# Tuning a minibinder against the CS1 type fimbrial major subunit

Our target is the CS1 type fimbrial major subunit.

Target sequence: MFKKFAIAVPMTLLALSSSMAFAAEESRTSINITAEIPSRSFHALPVNPDFGKDERMHYDVSSRSLTDVRGTFDVKHTNGSVGAYVVGGPTPLFNGDPAAIIPLTYTFNGKVLTATSQEVVGDEESNYGMRADLVITAGKVFDNHVGLYTANPVVMFDAIPRI

Starting binder: QDYPFGQIFSGGEVFDIAAPDRELAHEIAEVLQASGRPFSPEALREAAEEAKRRRRERERSPEDQ

Co-folded model of the target and the binder:
């Protein structure tokens, strides 16, 4: 787990790829252990705990397209349903040039996410718990789309109370 | 008091968002995202305090003017 002893090495952390950048000036003589146990009443957690840390969309030269990113989540809400949205709206891939973004579509449990919450798992299914996929799909890649693209989306899973 | 109305997922990290109501939980997520800060328990607490401050400002100063 990443540690915050960075007074001696102030570093600006990059989004997904920066999770691998560690400030080498910090030296530790102890083992750092963390654990998180999810709430039994509401959670939306990736089945693979490393999902989202360094996901890559690969450019396929023959099809001239980027591959999807897909991750499975365990979803449960005993007191209602589950909503989802992308905070600030569907975050695109960005290379530093706002005229050359590549749009991303975020789909959870088959529903396209927007800037506002929508129900993605109904009350009955969420009560017993289920698995659902987040799929991130890139738009068309054109000749002006060159270089390294990144995106740092923030997905909110919303505990919608039963009425 | 506070209820866990949501979880944010970003960069492979998951953080619970607890708030007195669902609208404030959504605002906390917005404040945190807009801050550009690395997600941490401290950043979340500060985003929560900022969201609460913004709500108090709105309720204390209605647009009578």
């Amino acid at each position: 787990m990443f540690k915050k002893f960075a007074i001696a090495v102030p570093m600006t952390l990059l989004a997904l790829s920066s999770s691998m950048a560690f400030a080498a000036e910090e030296s530790r003589t102890s083992i750092n252990i963390t654990a998180e146990i999810p709430s039994r009443s509401f959670h939306a957690l990736p089945v693979n705990p490393d999902f989202g840390k360094d996901e890559r969309m690969h450019y396929d030269v023959s099809s001239r397209s980027l591959t999807d990113v897909r991750g499975t989540f365990d979803v449960k809400h005993t007191n209602g349903s589950v909503g989802a949205y992308v905070v600030g709206g569907p975050t695109p891939l960005f290379n530093g040039d706002p005229a050359a973004i590549i749009p991303l579509t975020y789909t959870f449990n088959g529903k396209v996410l927007t800037a506002t919450s929508q129900e993605v798992v109904g009350d009955e299914e969420s009560n017993y718990g289920m698995r659902a996929d987040l799929v991130i799909t890139a738009g068309k890649v054109f000749d002006n789309h060159v270089g390294l693209y990144t995106a740092n989306p923030v997905v909110m899973f919303d505990a919608i109370p039963r009425i | 008091q506070d209820y866990p109305f949501g979880q944010i997922f970003s960069g492979g990290e998951v953080f619970d968002i607890a708030a007195p109501d669902r609208e404030l939980a959504h605002e906390i997520a917005e404040v945190l995202q807009a801050s550009g800060r690395p997600f941490s328990p401290e950043a979340l607490r500060e985003a929560a305090e900022e969201a609460k401050r913004r709500r108090r400002e709105r309720e204390r100063s209605p647009e009578d003017q």

Every structure here, and every rise or fall in binding, is a computational prediction that no measurement has confirmed.

## Round 1: p.Phe39Tyr

We begin with p.Phe39Tyr, which is predicted to diminish binding relative to the starting design. Either ring packs from a binder loop against the target's Val154, though the binder's Gln33 now loses touch with that valine. The added hydroxyl finds no target partner and may suit this greasy spot poorly. The starting design remains our reference.

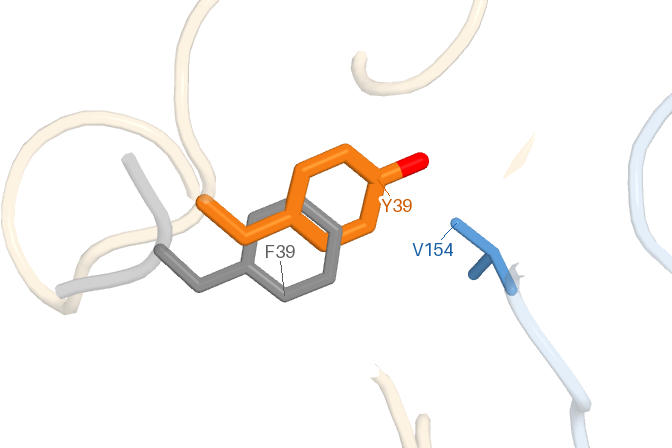
The p.Phe39Tyr change beside the target's Val154, with the old side chain gray, the new one orange and target residues blue. Throughout, dashed lines are the polar contacts of just the one model drawn; a bond that most other predictions lack is treated as absent in the text.

## Round 2: p.His26Asn

On the binder's helix, p.His26Asn is predicted to boost binding. Histidine packs against the target's Tyr85 and Asp158 but hydrogen-bonds only to the aspartate. Asparagine bonds to both, suggesting that its compact amide fits this polar pair better. The binder's Tyr3 also picks up the target's Ser41, Phe42 and His77, while Ile8 and Gln33 give up some packing. This becomes the reference.

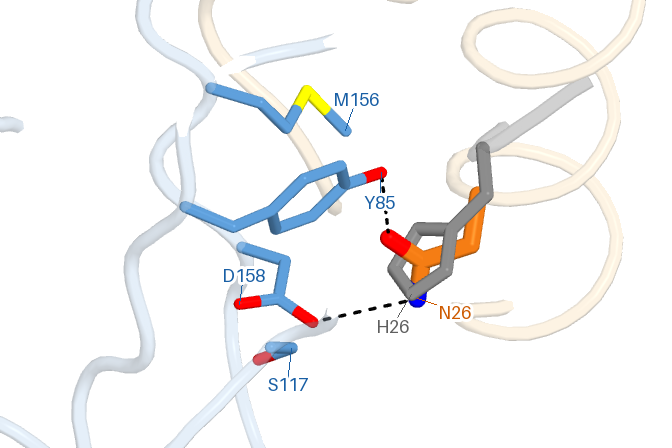
The p.His26Asn change with the target's Tyr85, Ser117, Met156 and Asp158.

## Round 3: p.Gln7Phe

Now take p.Gln7Phe, in the binder's first strand: it is predicted to diminish binding sharply. Phenylalanine keeps the backbone bond to the target's Phe157 and extends the packing from Phe42 and His43 to Leu45. But it cannot make glutamine's hydrogen bond to the backbone of the target's Ala44, and that probably outweighs the extra packing. We keep glutamine.

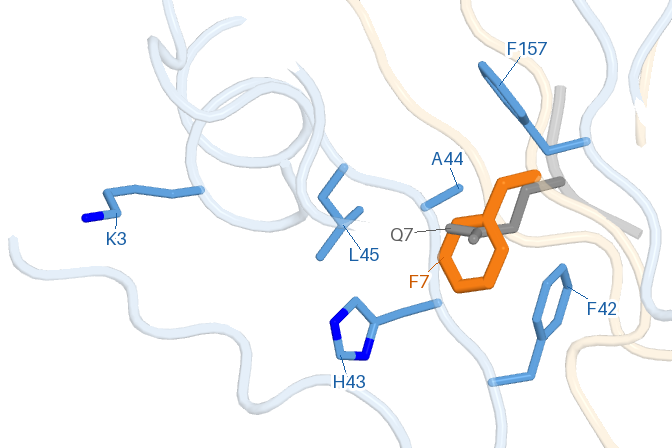
The p.Gln7Phe change among the target's Phe42, His43, Ala44, Leu45 and Phe157.

## Round 4: p.Ile8Arg

One step along, p.Ile8Arg is predicted to diminish binding greatly. Isoleucine rests on the target's Val154, whereas the arginine variant cannot be placed reliably on the target. A long, charged side chain plausibly disrupts this hydrophobic contact, so isoleucine stays.

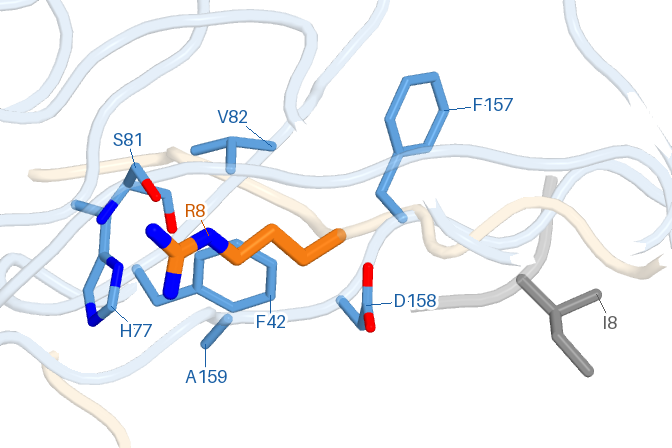
The p.Ile8Arg variant laid onto the reference pose, with target residues including Phe42, Phe157, Asp158 and Ala159.

## Round 5: p.Gln7Leu

Back at binder position 7, p.Gln7Leu is predicted to diminish binding by a wide margin. Leucine packs against the target's Phe42, His43 and Ala44 and preserves the backbone pairing with Phe157. Like phenylalanine, though, it forfeits the hydrogen bond to Ala44, which strengthens our suspicion that the amide matters. The reference stands.

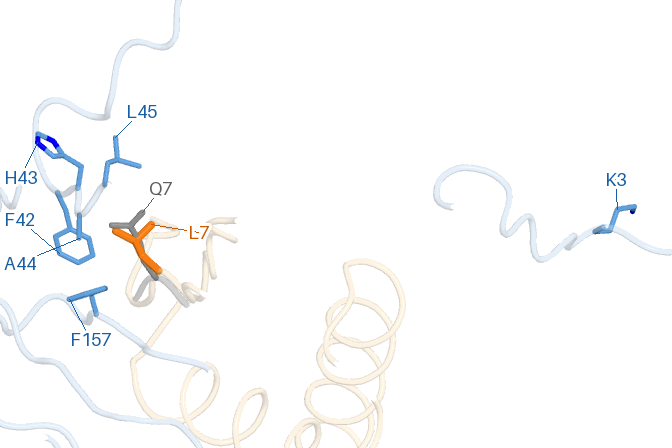
The p.Gln7Leu change among the target's Phe42, His43, Ala44, Leu45 and Phe157.

## Round 6: p.Phe9Gln

What about p.Phe9Gln? It is predicted to diminish binding severely. The binder's Phe9 nestles among the target's Pro46, Phe51 and Phe73, while its backbone bonds to Val155. With glutamine, no dependable binding arrangement emerges. A polar amide is probably a poor substitute in such a hydrophobic pocket, and we keep the ring.

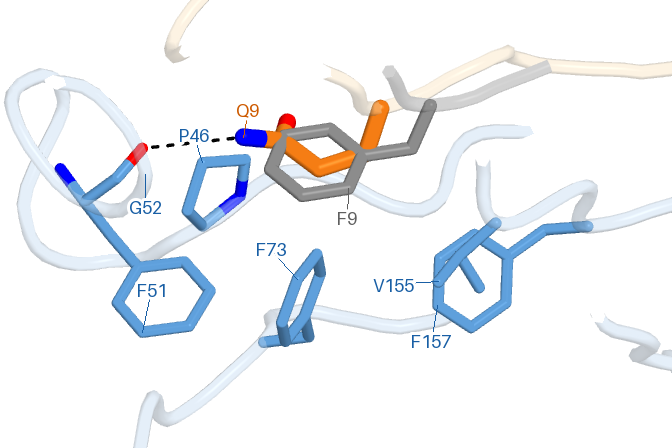
The p.Phe9Gln change with the target's Pro46, Phe51, Phe73 and Val155.

## Round 7: p.Phe9Arg

At the same position, p.Phe9Arg is also predicted to diminish binding steeply, and again the binder's placement is uncertain. Arginine is long, but filling the phenylalanine's pocket would mean burying a charge among the target's nonpolar rings. That is a likely obstacle, and Phe9 stays in the binder.

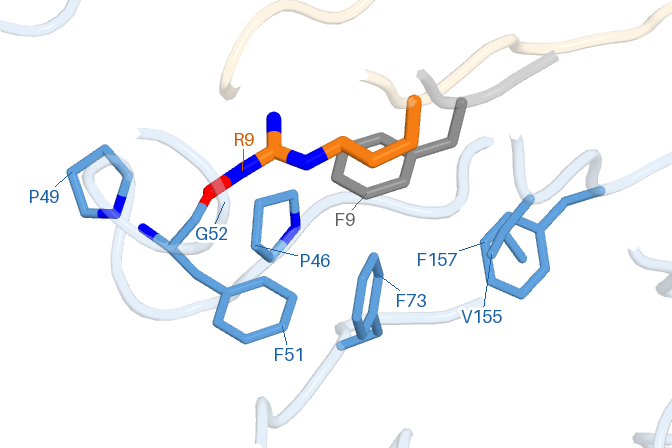
The p.Phe9Arg change with the target's Pro46, Phe51, Phe73 and Val155.

## Round 8: p.Gly6Ala

Adding just a methyl group, p.Gly6Ala is predicted to diminish binding substantially. The glycine, in the binder's first strand, only grazes the target's Phe42, Met156, Phe157 and Asp158. Alanine packs against Met156 and Asp158, so the contacts alone don't explain the drop. Perhaps the strand needs glycine's small size or backbone freedom. We retain it.

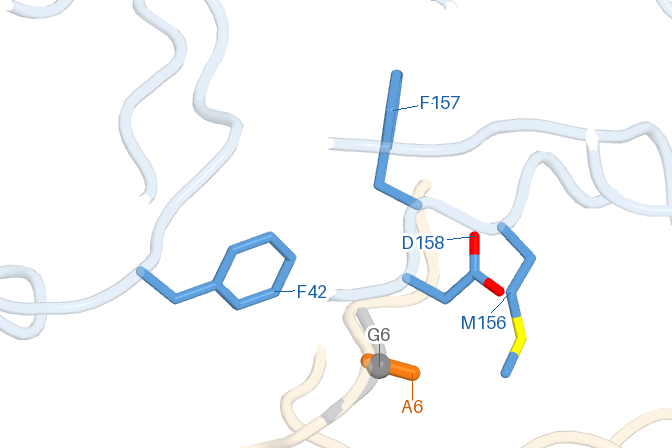
The p.Gly6Ala change beside the target's Phe42, Met156, Phe157 and Asp158.

## Round 9: p.Pro4Tyr

In the loop before that strand, p.Pro4Tyr is predicted to diminish binding heavily. Proline merely brushes the target's Phe42 and Ala159, while tyrosine packs against Asp158 and hydrogen-bonds to it. But the binder shifts: its helix gains packing on the target's Val87 and Val154, and its Tyr3 leaves Ser41, Phe42 and His77. Proline may be holding the loop in position, and it stays.

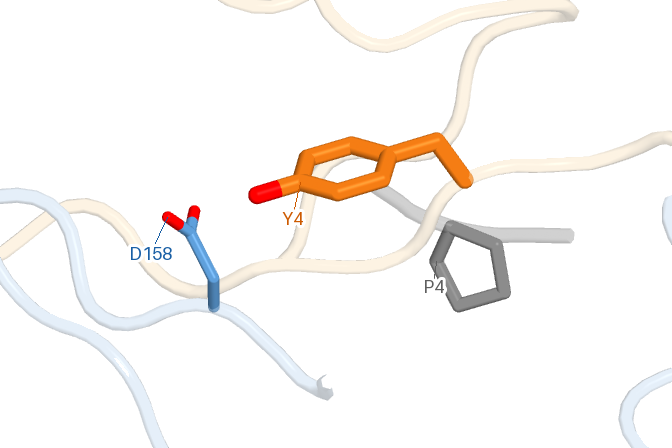
The p.Pro4Tyr change near the target's Asp158, with the earlier binder laid onto the new pose.

## Round 10: p.Asn26Arg

We return to the helix with p.Asn26Arg, which is predicted to diminish binding dramatically. You might expect a salt bridge to the target's Asp158, but arginine only packs against Tyr85, and asparagine's hydrogen bonds to both residues disappear. Taken with histidine, this suggests that a short polar side chain fits best. Asparagine remains.

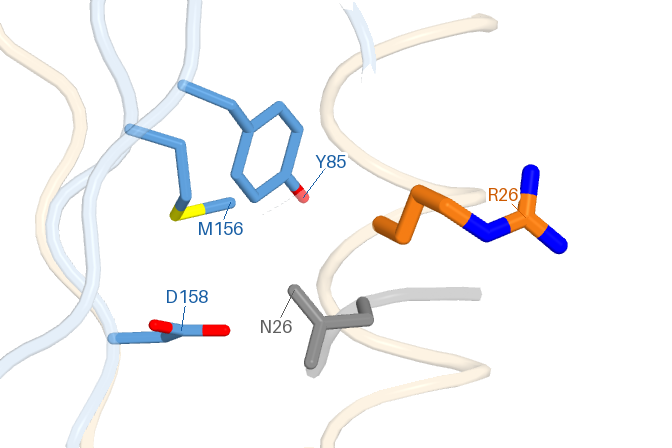
The p.Asn26Arg change with the target's Tyr85, Met156 and Asp158.

## Round 11: p.Val14Ala

In the binder's second strand, p.Val14Ala is predicted to diminish binding. Valine packs against the target's Leu45 and makes a backbone bond with its Lys4. Alanine lacks that bond and hardly reaches Leu45, and the salt bridge from binder Glu13 to target Lys53 goes too. Valine's branched, strand-favoring shape probably steadies this stretch, so we keep it.

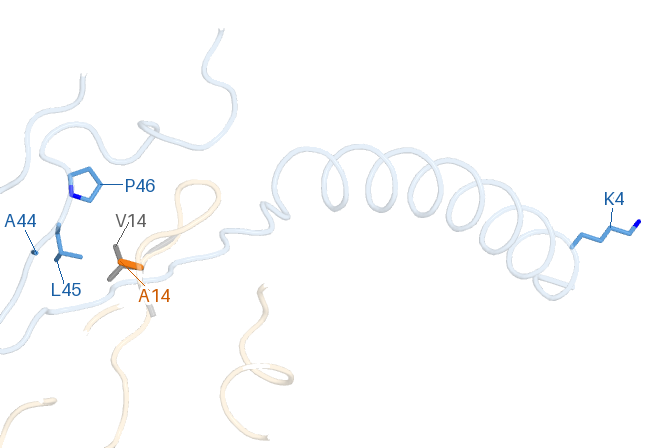
The p.Val14Ala change near the target's Lys4, Ala44, Leu45 and Pro46.

## Round 12: p.Val14Asn

Here p.Val14Asn is predicted to diminish binding too, this time steeply. Asparagine still packs against the target's Leu45 and adds a hydrogen bond to the Ala44 backbone. Yet the bond to the target's Lys4 and the neighboring salt bridge vanish again. Both replacements point toward a need for a branched hydrophobic residue, and the reference is unchanged.

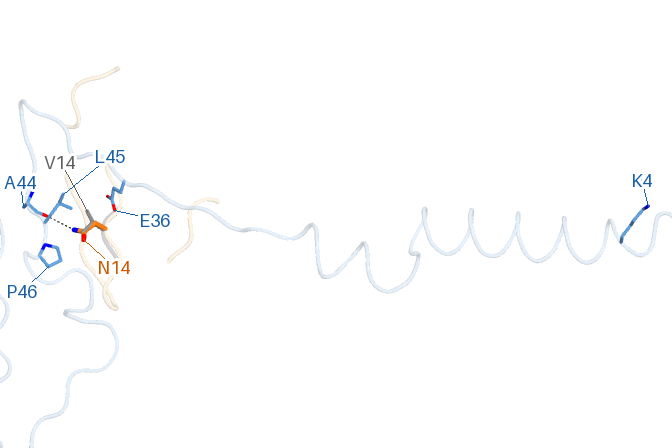
The p.Val14Asn change near the target's Lys4, Glu36, Ala44, Leu45 and Pro46.

## Round 13: p.Gln33Arg

On the helix again, p.Gln33Arg is predicted to diminish binding. Both side chains lie against the target's Val87 and Gly88, so the local contacts offer little explanation. Farther away, the binder's Tyr3 loses the target's Phe42 and His77, and the salt bridge to the target's Lys53 breaks. We stay with glutamine.

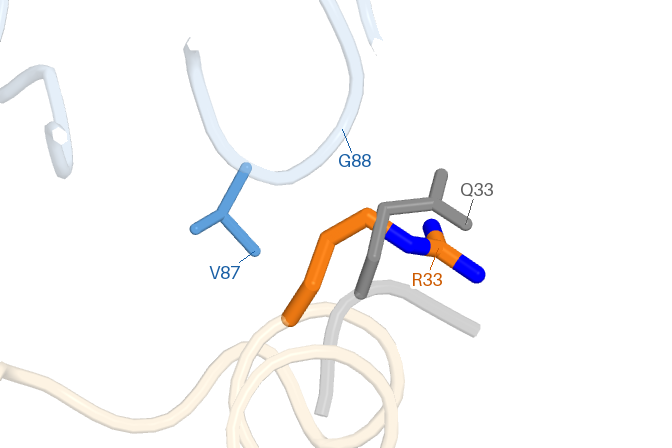
The p.Gln33Arg change beside the target's Val87 and Gly88.

## Round 14: p.Ala29Asp

A helical turn away, p.Ala29Asp is predicted to diminish binding drastically. Alanine sits lightly against the target's Tyr85, Val87 and Met156, while the aspartate variant finds no convincing way to sit on the target. This largely nonpolar patch probably tolerates a buried charge badly. Alanine stays.

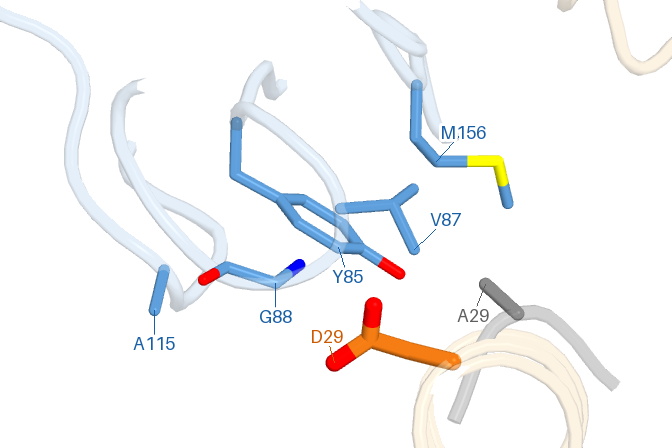
The p.Ala29Asp variant laid onto the reference pose, with the target's Tyr85, Val87, Gly88 and Met156.

## Round 15: p.Glu13Trp

Next comes p.Glu13Trp, and it is predicted to diminish binding strongly. Glutamate, in the binder's second strand, forms the salt bridge with the target's Lys53. With tryptophan, the modelled complex becomes unreliable. Lost charge pairing, added bulk or both could be responsible, and we keep glutamate.

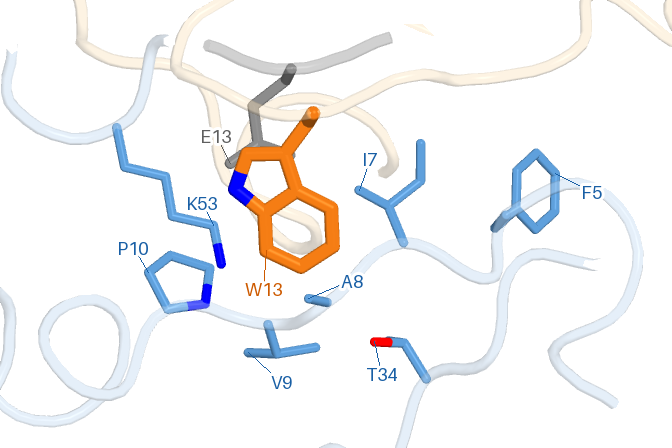
The p.Glu13Trp change with target residues including Phe5, Ile7, Thr34 and Lys53.

## Round 16: p.Ser10Asp

Back on the first strand, p.Ser10Asp is predicted to diminish binding considerably. Serine hydrogen-bonds to the backbone of the target's Pro153 and packs against Val154. Aspartate keeps only the packing, and the binder's Ile8 slips off Val154. A carboxylate cannot donate a hydrogen bond as a hydroxyl can, which may explain the drop. Serine remains.

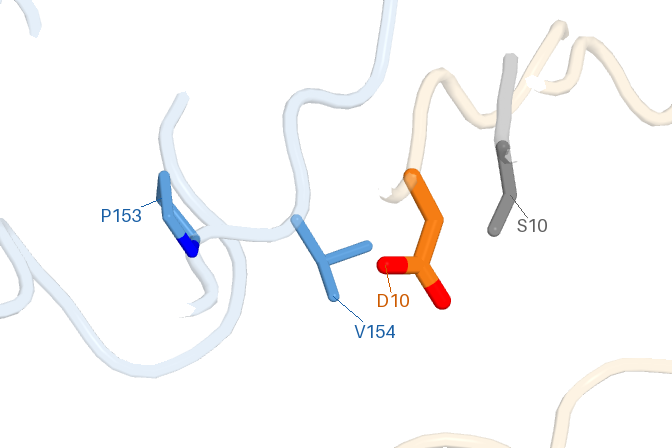
The p.Ser10Asp change beside the target's Pro153 and Val154, with the earlier binder laid onto the new pose.

## Round 17: p.Phe9Met

We revisit binder position 9 with p.Phe9Met, predicted to diminish binding markedly. Methionine packs against the target's Phe51, Phe73 and Val155 and keeps the backbone bond, but misses Pro46. The binder's Ser10 also loses its bond to the target's Pro153. Alongside glutamine and arginine, this suggests the pocket needs a ring's shape as well as hydrophobicity. Phenylalanine stays.

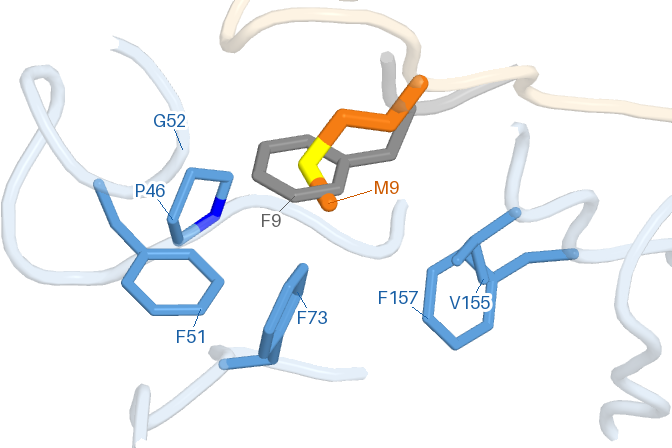
The p.Phe9Met change with the target's Pro46, Phe51, Phe73 and Val155.

## Round 18: p.Ile17Val

In a binder loop, p.Ile17Val is predicted to boost binding. Both residues pack against the target's Met156, but with valine the binder's Ile8 regains contact with that methionine. Trimming one carbon may let these hydrophobic side chains settle together more comfortably. This becomes the reference.

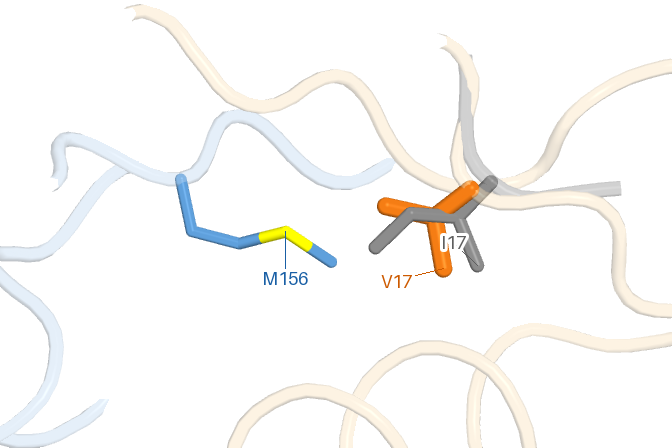
The p.Ile17Val change beside the target's Met156.

## Round 19: p.Phe5Leu

Against that reference, p.Phe5Leu is predicted to diminish binding profoundly. The binder's Phe5, in a loop, holds the target's Ala159 through a backbone hydrogen bond. Leucine could in principle do the same, yet the variant has no trustworthy position on the target. The contacts don't tell us why, and we keep phenylalanine.

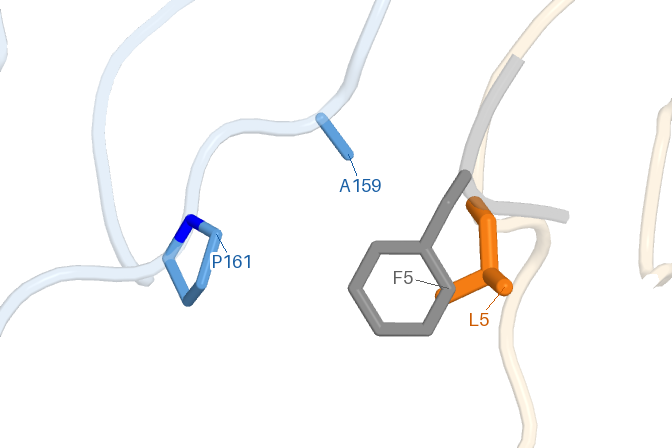
The p.Phe5Leu change near the target's Ala159 and Pro161.

## What this target wants

Our best design is the one from round 18, carrying p.Ile17Val + p.His26Asn. Together these changes are predicted to boost binding greatly over the start, and the interface is modelled with confidence.

Final binder: QDYPFGQIFSGGEVFDVAAPDRELANEIAEVLQASGRPFSPEALREAAEEAKRRRRERERSPEDQ

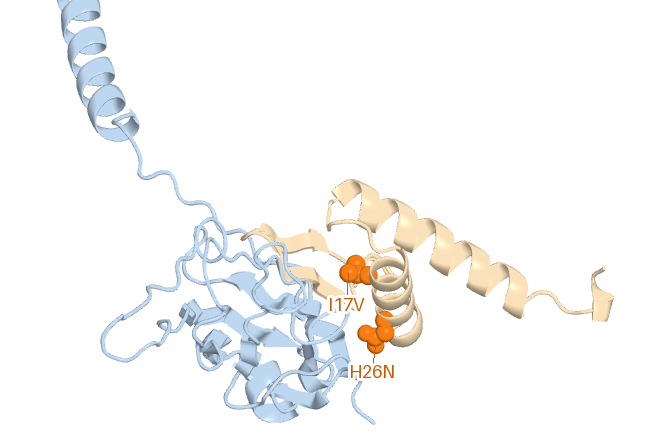
The whole final complex, with the target pale blue, the binder pale orange and the side chains that differ from the start as orange spheres.

So what do the predictions favor? First, a binder strand that pairs with the target's, with binder residues 5, 7 and 9 making backbone bonds to the target's Ala159, Phe157 and Val155. Along this stretch they favor the binder's Pro4, Phe5 and Gly6, and an aromatic ring at position 9 for the target's Pro46, Phe51 and Phe73. The binder's Gln7 and Ser10 supply polar groups for the target's backbone at Ala44 and Pro153.

Second, they favor well-sized hydrophobic side chains: the binder's Ile8, Val17 and Phe39 over the target's Val154 and Met156, and its Val14 on the target's Leu45. Beside these, the binder's Glu13 supplies a negative charge for the target's Lys53.

Third, on the binder's helix, they favor a compact amide at position 26 for the target's Tyr85 and Asp158, a small nonpolar residue at 29 and glutamine at 33. The binder's Arg22 also pairs with the target's Asp158, though no round tests it.

The predictions argue against charge at binder positions 8, 9, 10 and 29, against arginine at 26 or 33, and against trading the hydrogen bond at 7 for hydrophobic bulk. And treat new contacts with caution: at binder positions 4, 6 and 14, a variant gains one and is still predicted to diminish binding.